Q: What are the starting sequences?

A: The target, a bacterial anti-sigma factor antagonist, is: MGAILNTTAFVSDKVQTNGDISVIKVKGYLDATTSEELDSKIDEMLKAKHFNIIVDLHEVEYVSSMGWGVFLSKIRDVRMNDGDLKLARMQPDVYEVYRVLEFELFLKSYDTLAEAIAGFSRNGHAIS

The starting minibinder, 75 residues long, is: MSRRERIEAELAEIERLLEKEQAELRRLIRDYFEALDRQGSLSAEEERAFKNAIQPVMSRMIELLKRYRELKRQL

Here is the predicted structure of the unmutated complex.
């Protein structure tokens, strides 16, 4: 099963840098094909000057190694523009992989969208 | 060796392999970011090469974690 991508922009009066927070909702599986779609979607958002990005994984059942690779390759691009890429609402099995890969060293994850949004309020960057 | 002892030995080996793969993944990621810092950007080919380098490492780690969980359930 592939992934379905949706984008929602959020405005928060607590966000101090880089404008609105954008949420990409993903559903299903992040496999090779859908990971390329996500990669391209993030590139589109960067071109549109959306540098504060949350990827909502609530409906994602599986993330392949290629999906993890997308997150890793994009975090640098986003941060070069004074933004951040945050993960939210990972299901337990996906979260365990995130921990085993030690991705918490590079990518912040939150249990709720509200917490992820609040993560942008502190000096424009999340603190975990 | 008893069944429990064989399972515990396999768990210990998986832990060792995961530590090895974690170290390799950290090295690959460090080299990637150092290259980005030095060059400012990477070409599409260089980005693809990085993804191809980390994909089998992460795949092996995911499979090792699955096996680890299966064995833990048998204790």
């Amino acid at each position: 099963m592939g992934a379905i991508l949706n984008t929602t922009a959020f405005v928060s009066d607590k966000v101090q840098t880089n404008g609105d927070i954008s949420v990409i909702k993903v559903k299903g599986y992040l496999d090779a094909t859908t990971s390329e779609e996500l990669d391209s979607k993030i590139d589109e958002m960067l071109k549109a000057k959306h540098f504060n990005i949350i990827v909502d994984l609530h409906e994602v059942e599986y993330v392949s190694s290629m999906g993890w690779g997308v997150f890793l390759s994009k975090i640098r691009d986003v941060r070069m523009n004074d933004g951040d890429l945050k993960l939210a609402r990972m299901q337990p099995d996906v979260y365990e992989v995130y921990r085993v890969l030690e991705f918490e060293l590079f990518l912040k994850s939150y249990d709720t969208l509200a917490e992820a949004i609040a993560g942008f309020s502190r000096n424009g960057h999340a603190i975990s | 060796m008893s069944r429990r002892e064989r399972i515990e030995a396999e768990l210990a080996e998986i832990e060792r392999l995961l530590e090895k793969e974690q170290a390799e993944l950290r090295r690959l990621i460090r080299d990637y970011f150092e290259a980005l810092d030095r060059q400012g950007s990477l070409s599409a080919e260089e980005e693809r090469a990085f993804k191809n380098a980390i994909q089998p490492v992460m795949s092996r780690m995911i499979e090792l974690l699955k096996r680890y969980r299966e064995l833990k359930r048998q204790l």

Every structure and binding outcome here is computed, not measured.

Q: What is the site like?

A: The target offers a hydrophobic patch, including W68, L72, V97, V100, L101, F103 and F106, bordered by polar S65, S73, R76, D93, E96 and E102. The binder lays two helices across it. Each candidate mutates the binder and is compared with the running best, initially the starting design.

Q: What do Q22H, E47S and R69A do?

A: They are predicted to destabilize the complex greatly, and no reliable pose emerges. Binder Q22 starts out hydrogen-bonded to the backbone of target V100, and binder R69 forms salt bridges with target D93 and E96. Position 47 has no stable contact. The blame cannot be divided.

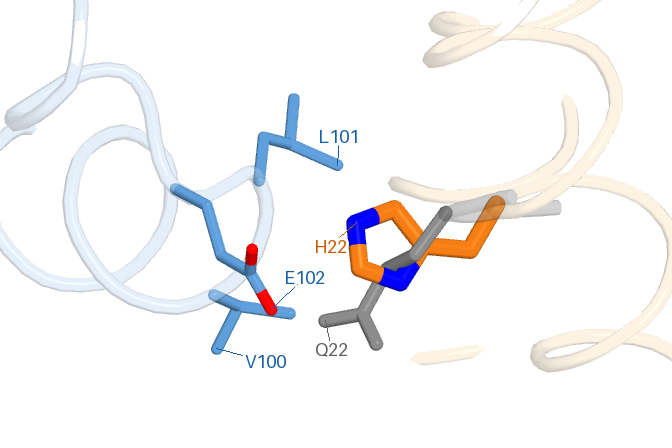
Q22H near target V100, L101 and E102, with the old side chain gray, the new one orange and the target blue. Here and below, any dashes link polar atoms that lie close in one sampled model; the description keeps to bonds found in a majority of the models.

Q: And I29P with D37N?

A: The pair is expected to hurt badly, leaving the pose uncertain. Binder I29 rests against target L72 and F106, and proline probably disrupts the first helix there. Asparagine also lacks the charge that pairs binder D37 with target R76.

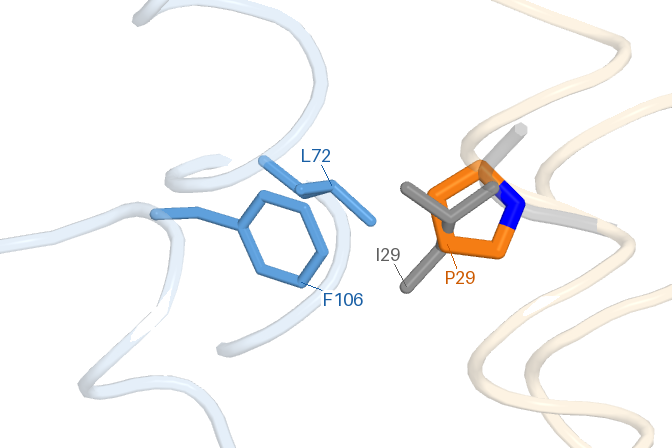
I29P, overlaid on the earlier pose, with target L72 and F106.

Q: What about L25I, D37Y and E47Q?

A: They are predicted to be deleterious. The binder sits differently: residue 25 moves from target L101 to L72, Y37 loses the salt bridge to target R76, and Q47 only grazes target V100.

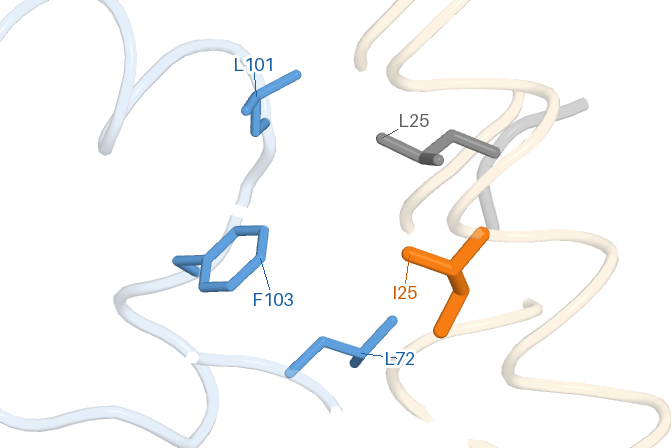
L25I with target L72, L101 and F103.

Q: How does K51F fare?

A: It is predicted to stabilize the complex greatly and becomes the running best. The lysine, in the second helix, only brushes target S73, whereas phenylalanine lies against both L72 and S73. The ring probably extends the buried hydrophobic surface, outweighing losses such as binder S59's hydrogen bond to target S65.

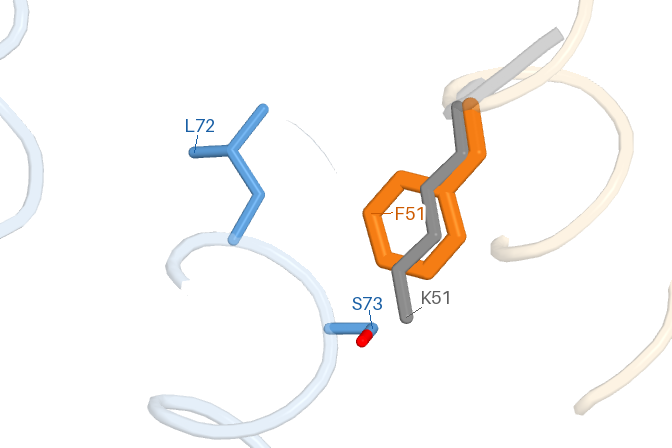
K51F with target L72 and S73, the old binder overlaid on the new pose.

Q: With F51 in place, what of E47V and Q55N?

A: They are expected to hurt considerably. Binder E47 now forms a salt bridge with target R76, which valine gives up. Binder Q55 hydrogen-bonds to the side chain and backbone of target S65, while the shorter asparagine scarcely reaches it. Either loss could matter.

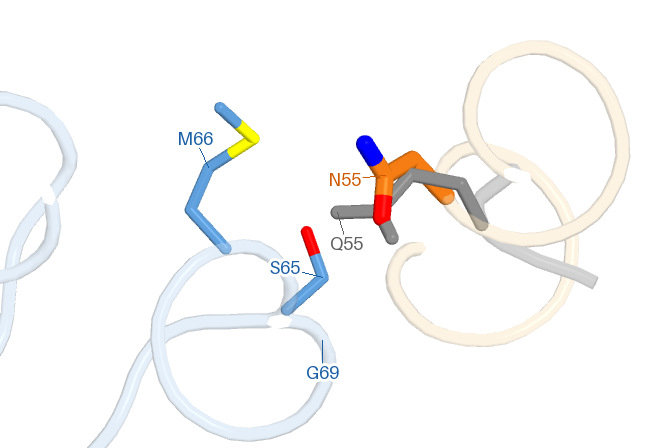
Q55N with target S65, M66 and G69.

Q: What happens with L42E and I62V?

A: They are predicted to be highly deleterious, with no dependable pose. Binder L42, in the loop, has a backbone hydrogen bond to target R76, and binder I62 nestles among target Y62, S65, V97 and L101. A new charge may disturb the loop, or valine may underfill that hollow.

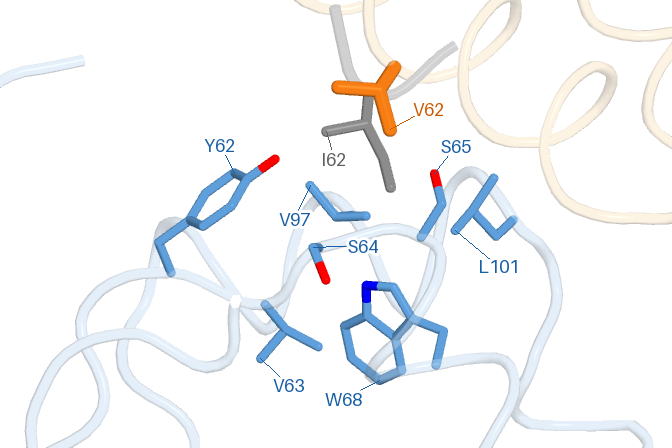
I62V with target residues including Y62, S65, V97 and L101.

Q: And Y32L with E47I?

A: These are predicted to destabilize the complex sharply, and the binder cannot be placed with confidence. They remove an aromatic ring lying against target F106 and the charge paired with target R76.

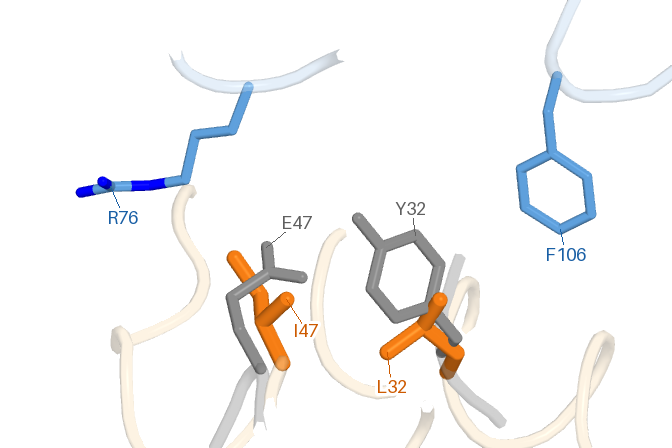
E47I and Y32L with target R76 and F106.

Q: What do Q55Y and M58I do?

A: Together they are expected to help, and both join the running best. Binder Y55 trades hydrogen bonds for packing against target S65 and M66. Binder I58 keeps target W68 and L101 and gains S65, but leaves L72 and F103. Binder S59 also regains its hydrogen bond. The fit may be snugger, though neither mutation can be credited alone.

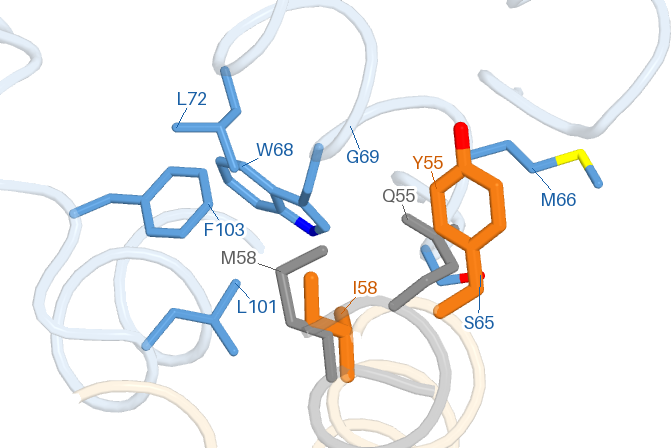
M58I and Q55Y with target residues including S65, M66, W68 and L101.

Q: How about S59D, L65V and K72R?

A: The trio is predicted to be beneficial and is carried forward. Binder D59 still hydrogen-bonds to target S65, binder V65 still meets target E96, V97 and V100, and binder residue 72 stays clear of the target. These unchanged contacts do not explain the gain.

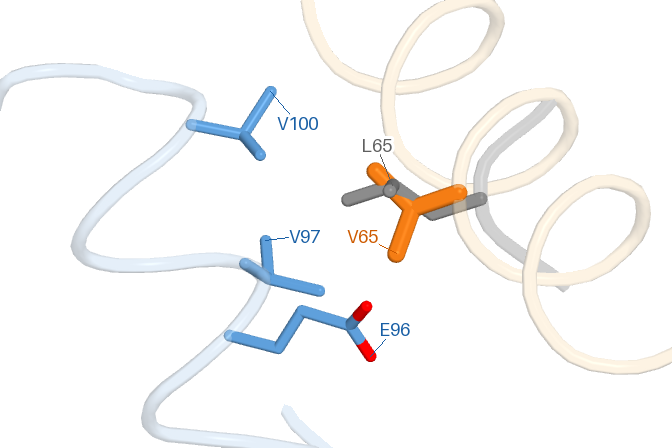
L65V with target E96, V97 and V100.

Q: What does E47M do?

A: It is predicted to be neutral and is not kept. Binder E47 no longer pairs with target R76, and both side chains merely skim target S73, so there seems little to lose.

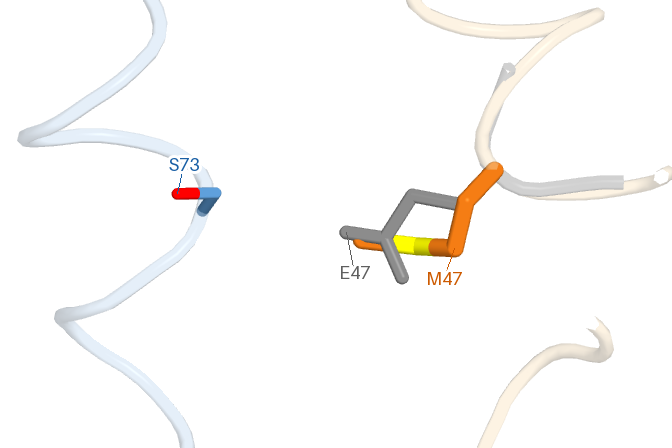
E47M with target S73.

Q: What about R26A, F51M and M61Y?

A: They are expected to hurt severely, and no trustworthy pose results. Alanine cannot keep binder R26's salt bridge to target E102. Methionine replaces the ring covering target G69, L72 and S73, and tyrosine may be too bulky where binder M61 meets target V100 and L101.

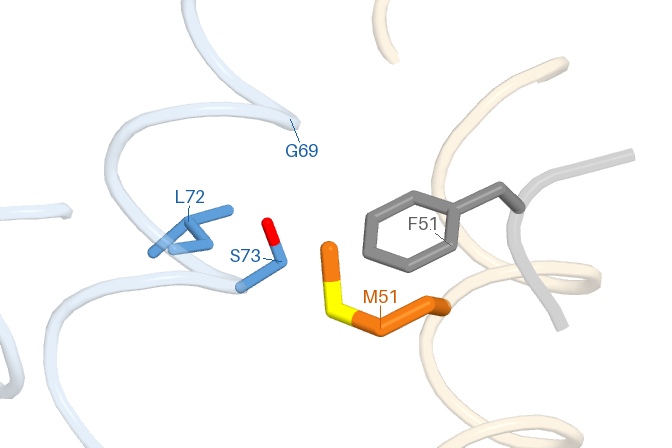
F51M with target G69, L72 and S73.

Q: And Y55E, I58M and D59S?

A: They are predicted to be strongly deleterious. Binder E55 adds a hydrogen bond to target S65, and M58 reaches target W68 and F103. However, binder S59 loses its bond to S65, and the first helix loses contacts with target I75 and R76. Local gains need not improve the whole interface.

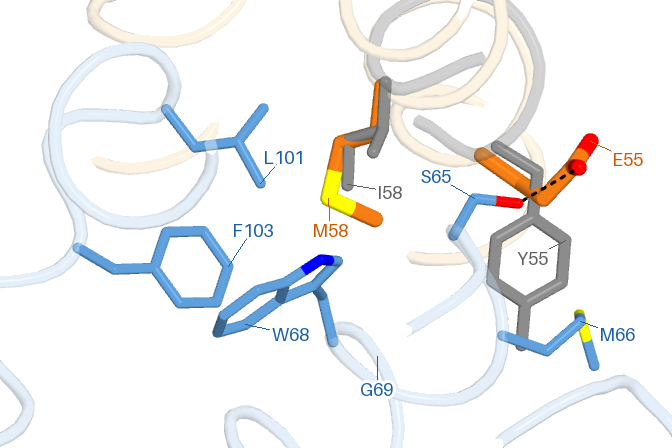
I58M and Y55E with target residues including S65, M66, W68 and F103.

Q: How does R69I fare?

A: It is expected to neither help nor hurt, so the arginine stays. Isoleucine gives up the salt bridges to target D93 and E96 but lies against both residues. Those charge pairs appear dispensable, perhaps because water competes for them.

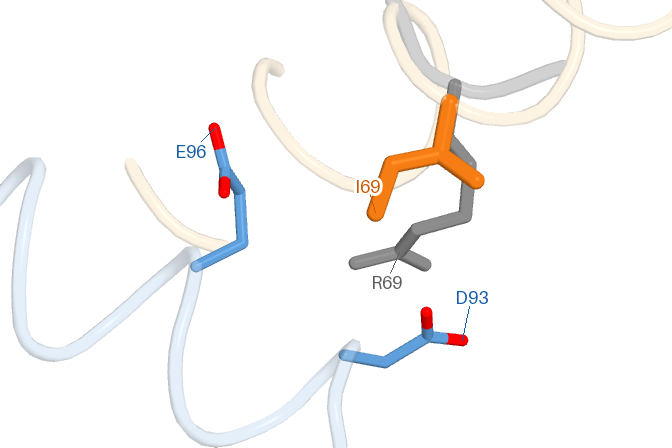
R69I with target D93 and E96.

Q: What of G40Y, I58Y and D59T?

A: They are predicted to destabilize the complex heavily, leaving its arrangement unresolved. Binder G40, a loop residue just touching target R76, may supply needed flexibility. Tyrosine could also crowd binder I58's spot against target S65 and L101, while threonine alters a hydrogen-bond partner of S65.

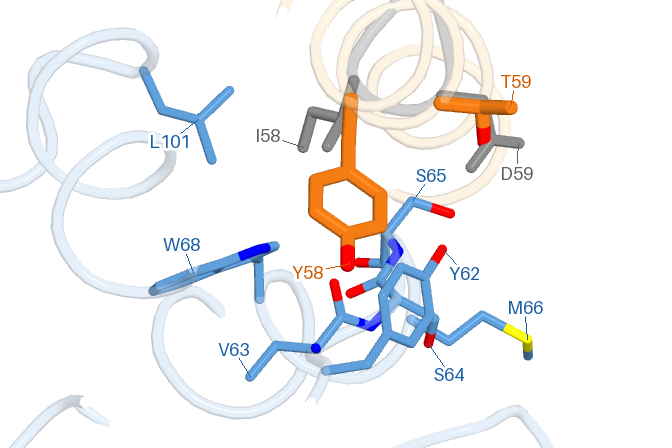
I58Y and D59T, overlaid on the earlier pose, with target residues including S65, W68 and L101.

Q: What happens with F50H, Y55D and R69I?

A: The set is predicted to be neutral and is left aside. Binder H50 leaves target L72, D55 keeps target S65 but loses M66, and I69 again substitutes packing for salt bridges. New contacts, such as binder I54 with target L72, may compensate.

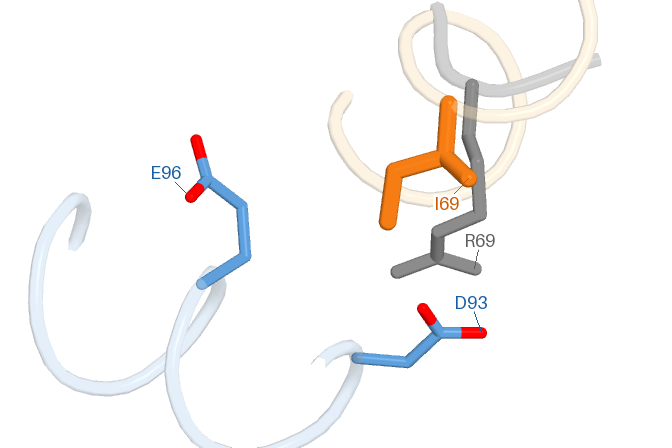
R69I with target D93 and E96.

Q: And L25W with R69Y?

A: The pair is expected to hurt. Binder W25 hydrogen-bonds to the backbone of target L101 and adds contacts with F103 and F106, while binder Y69 touches only target E96. Meanwhile binder I29 loses target L72 and binder F33 loses target I75, suggesting that the added bulk displaces the first helix.

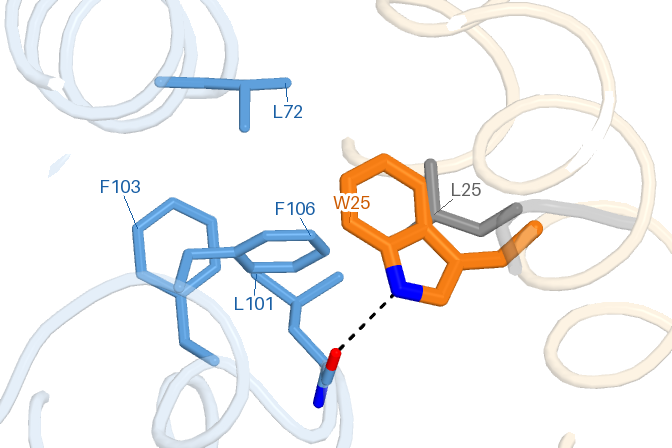
L25W with target L72, L101, F103 and F106.

Q: What does I29V do?

A: It is predicted to be neutral and is not adopted. Valine keeps target L72 but loses F106. Binder Y32 and I54 pick up contacts with target S73 and L72, possibly offsetting the smaller side chain.

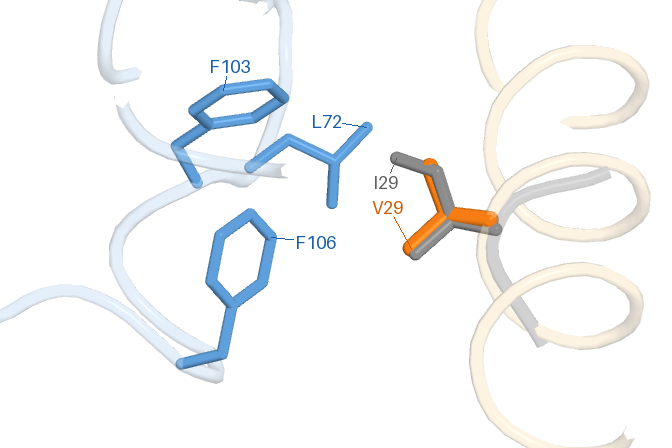
I29V with target L72, F103 and F106.

Q: Which design is best overall?

A: The one carrying K51F, Q55Y, M58I, S59D, L65V and K72R. It is predicted to stabilize the complex greatly relative to the start, and its interface is modelled with confidence.

Its sequence is: MSRRERIEAELAEIERLLEKEQAELRRLIRDYFEALDRQGSLSAEEERAFFNAIYPVIDRMIELVKRYRELRRQL

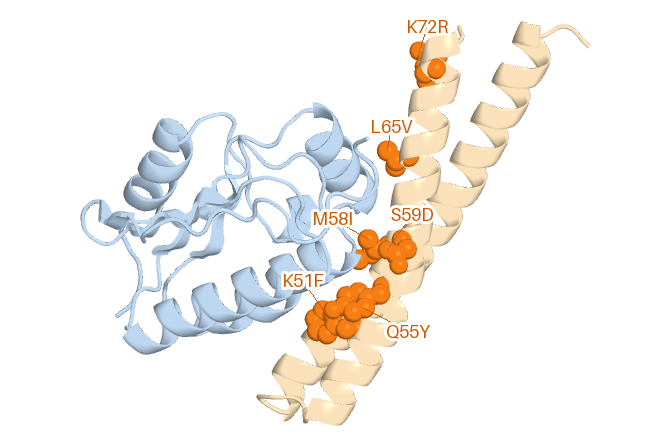
The final complex, with the target pale blue, the binder pale orange and the side chains that differ from the start as orange spheres.

Q: What does this target want from a binder?

A: The predictions favor broad hydrophobic coverage from both helices. The clearest preference is phenylalanine at binder 51, over target G69, L72 and S73. Binder L25, I29, F33, I58, M61 and V65 cover the rest of the patch with nonpolar side chains, and position 29 tolerates valine. Near target S65, the favored combination is binder Y55, I58 and a hydrogen-bonding D59, though their separate contributions are unknown.

Around the edge, the best design keeps binder Q22 bonded to the backbone of target V100, binder R26 paired with target E102, and binder D37 with target R76. Binder positions 47 and 69 can do without their charges in the improved design.

The predictions discourage proline within a helix, large aromatics at binder 25, 58 or 61, and changes to loop residues G40 and L42, although each appears only alongside other mutations. Above all, they caution against gaining contacts at one spot while loosening the fit elsewhere.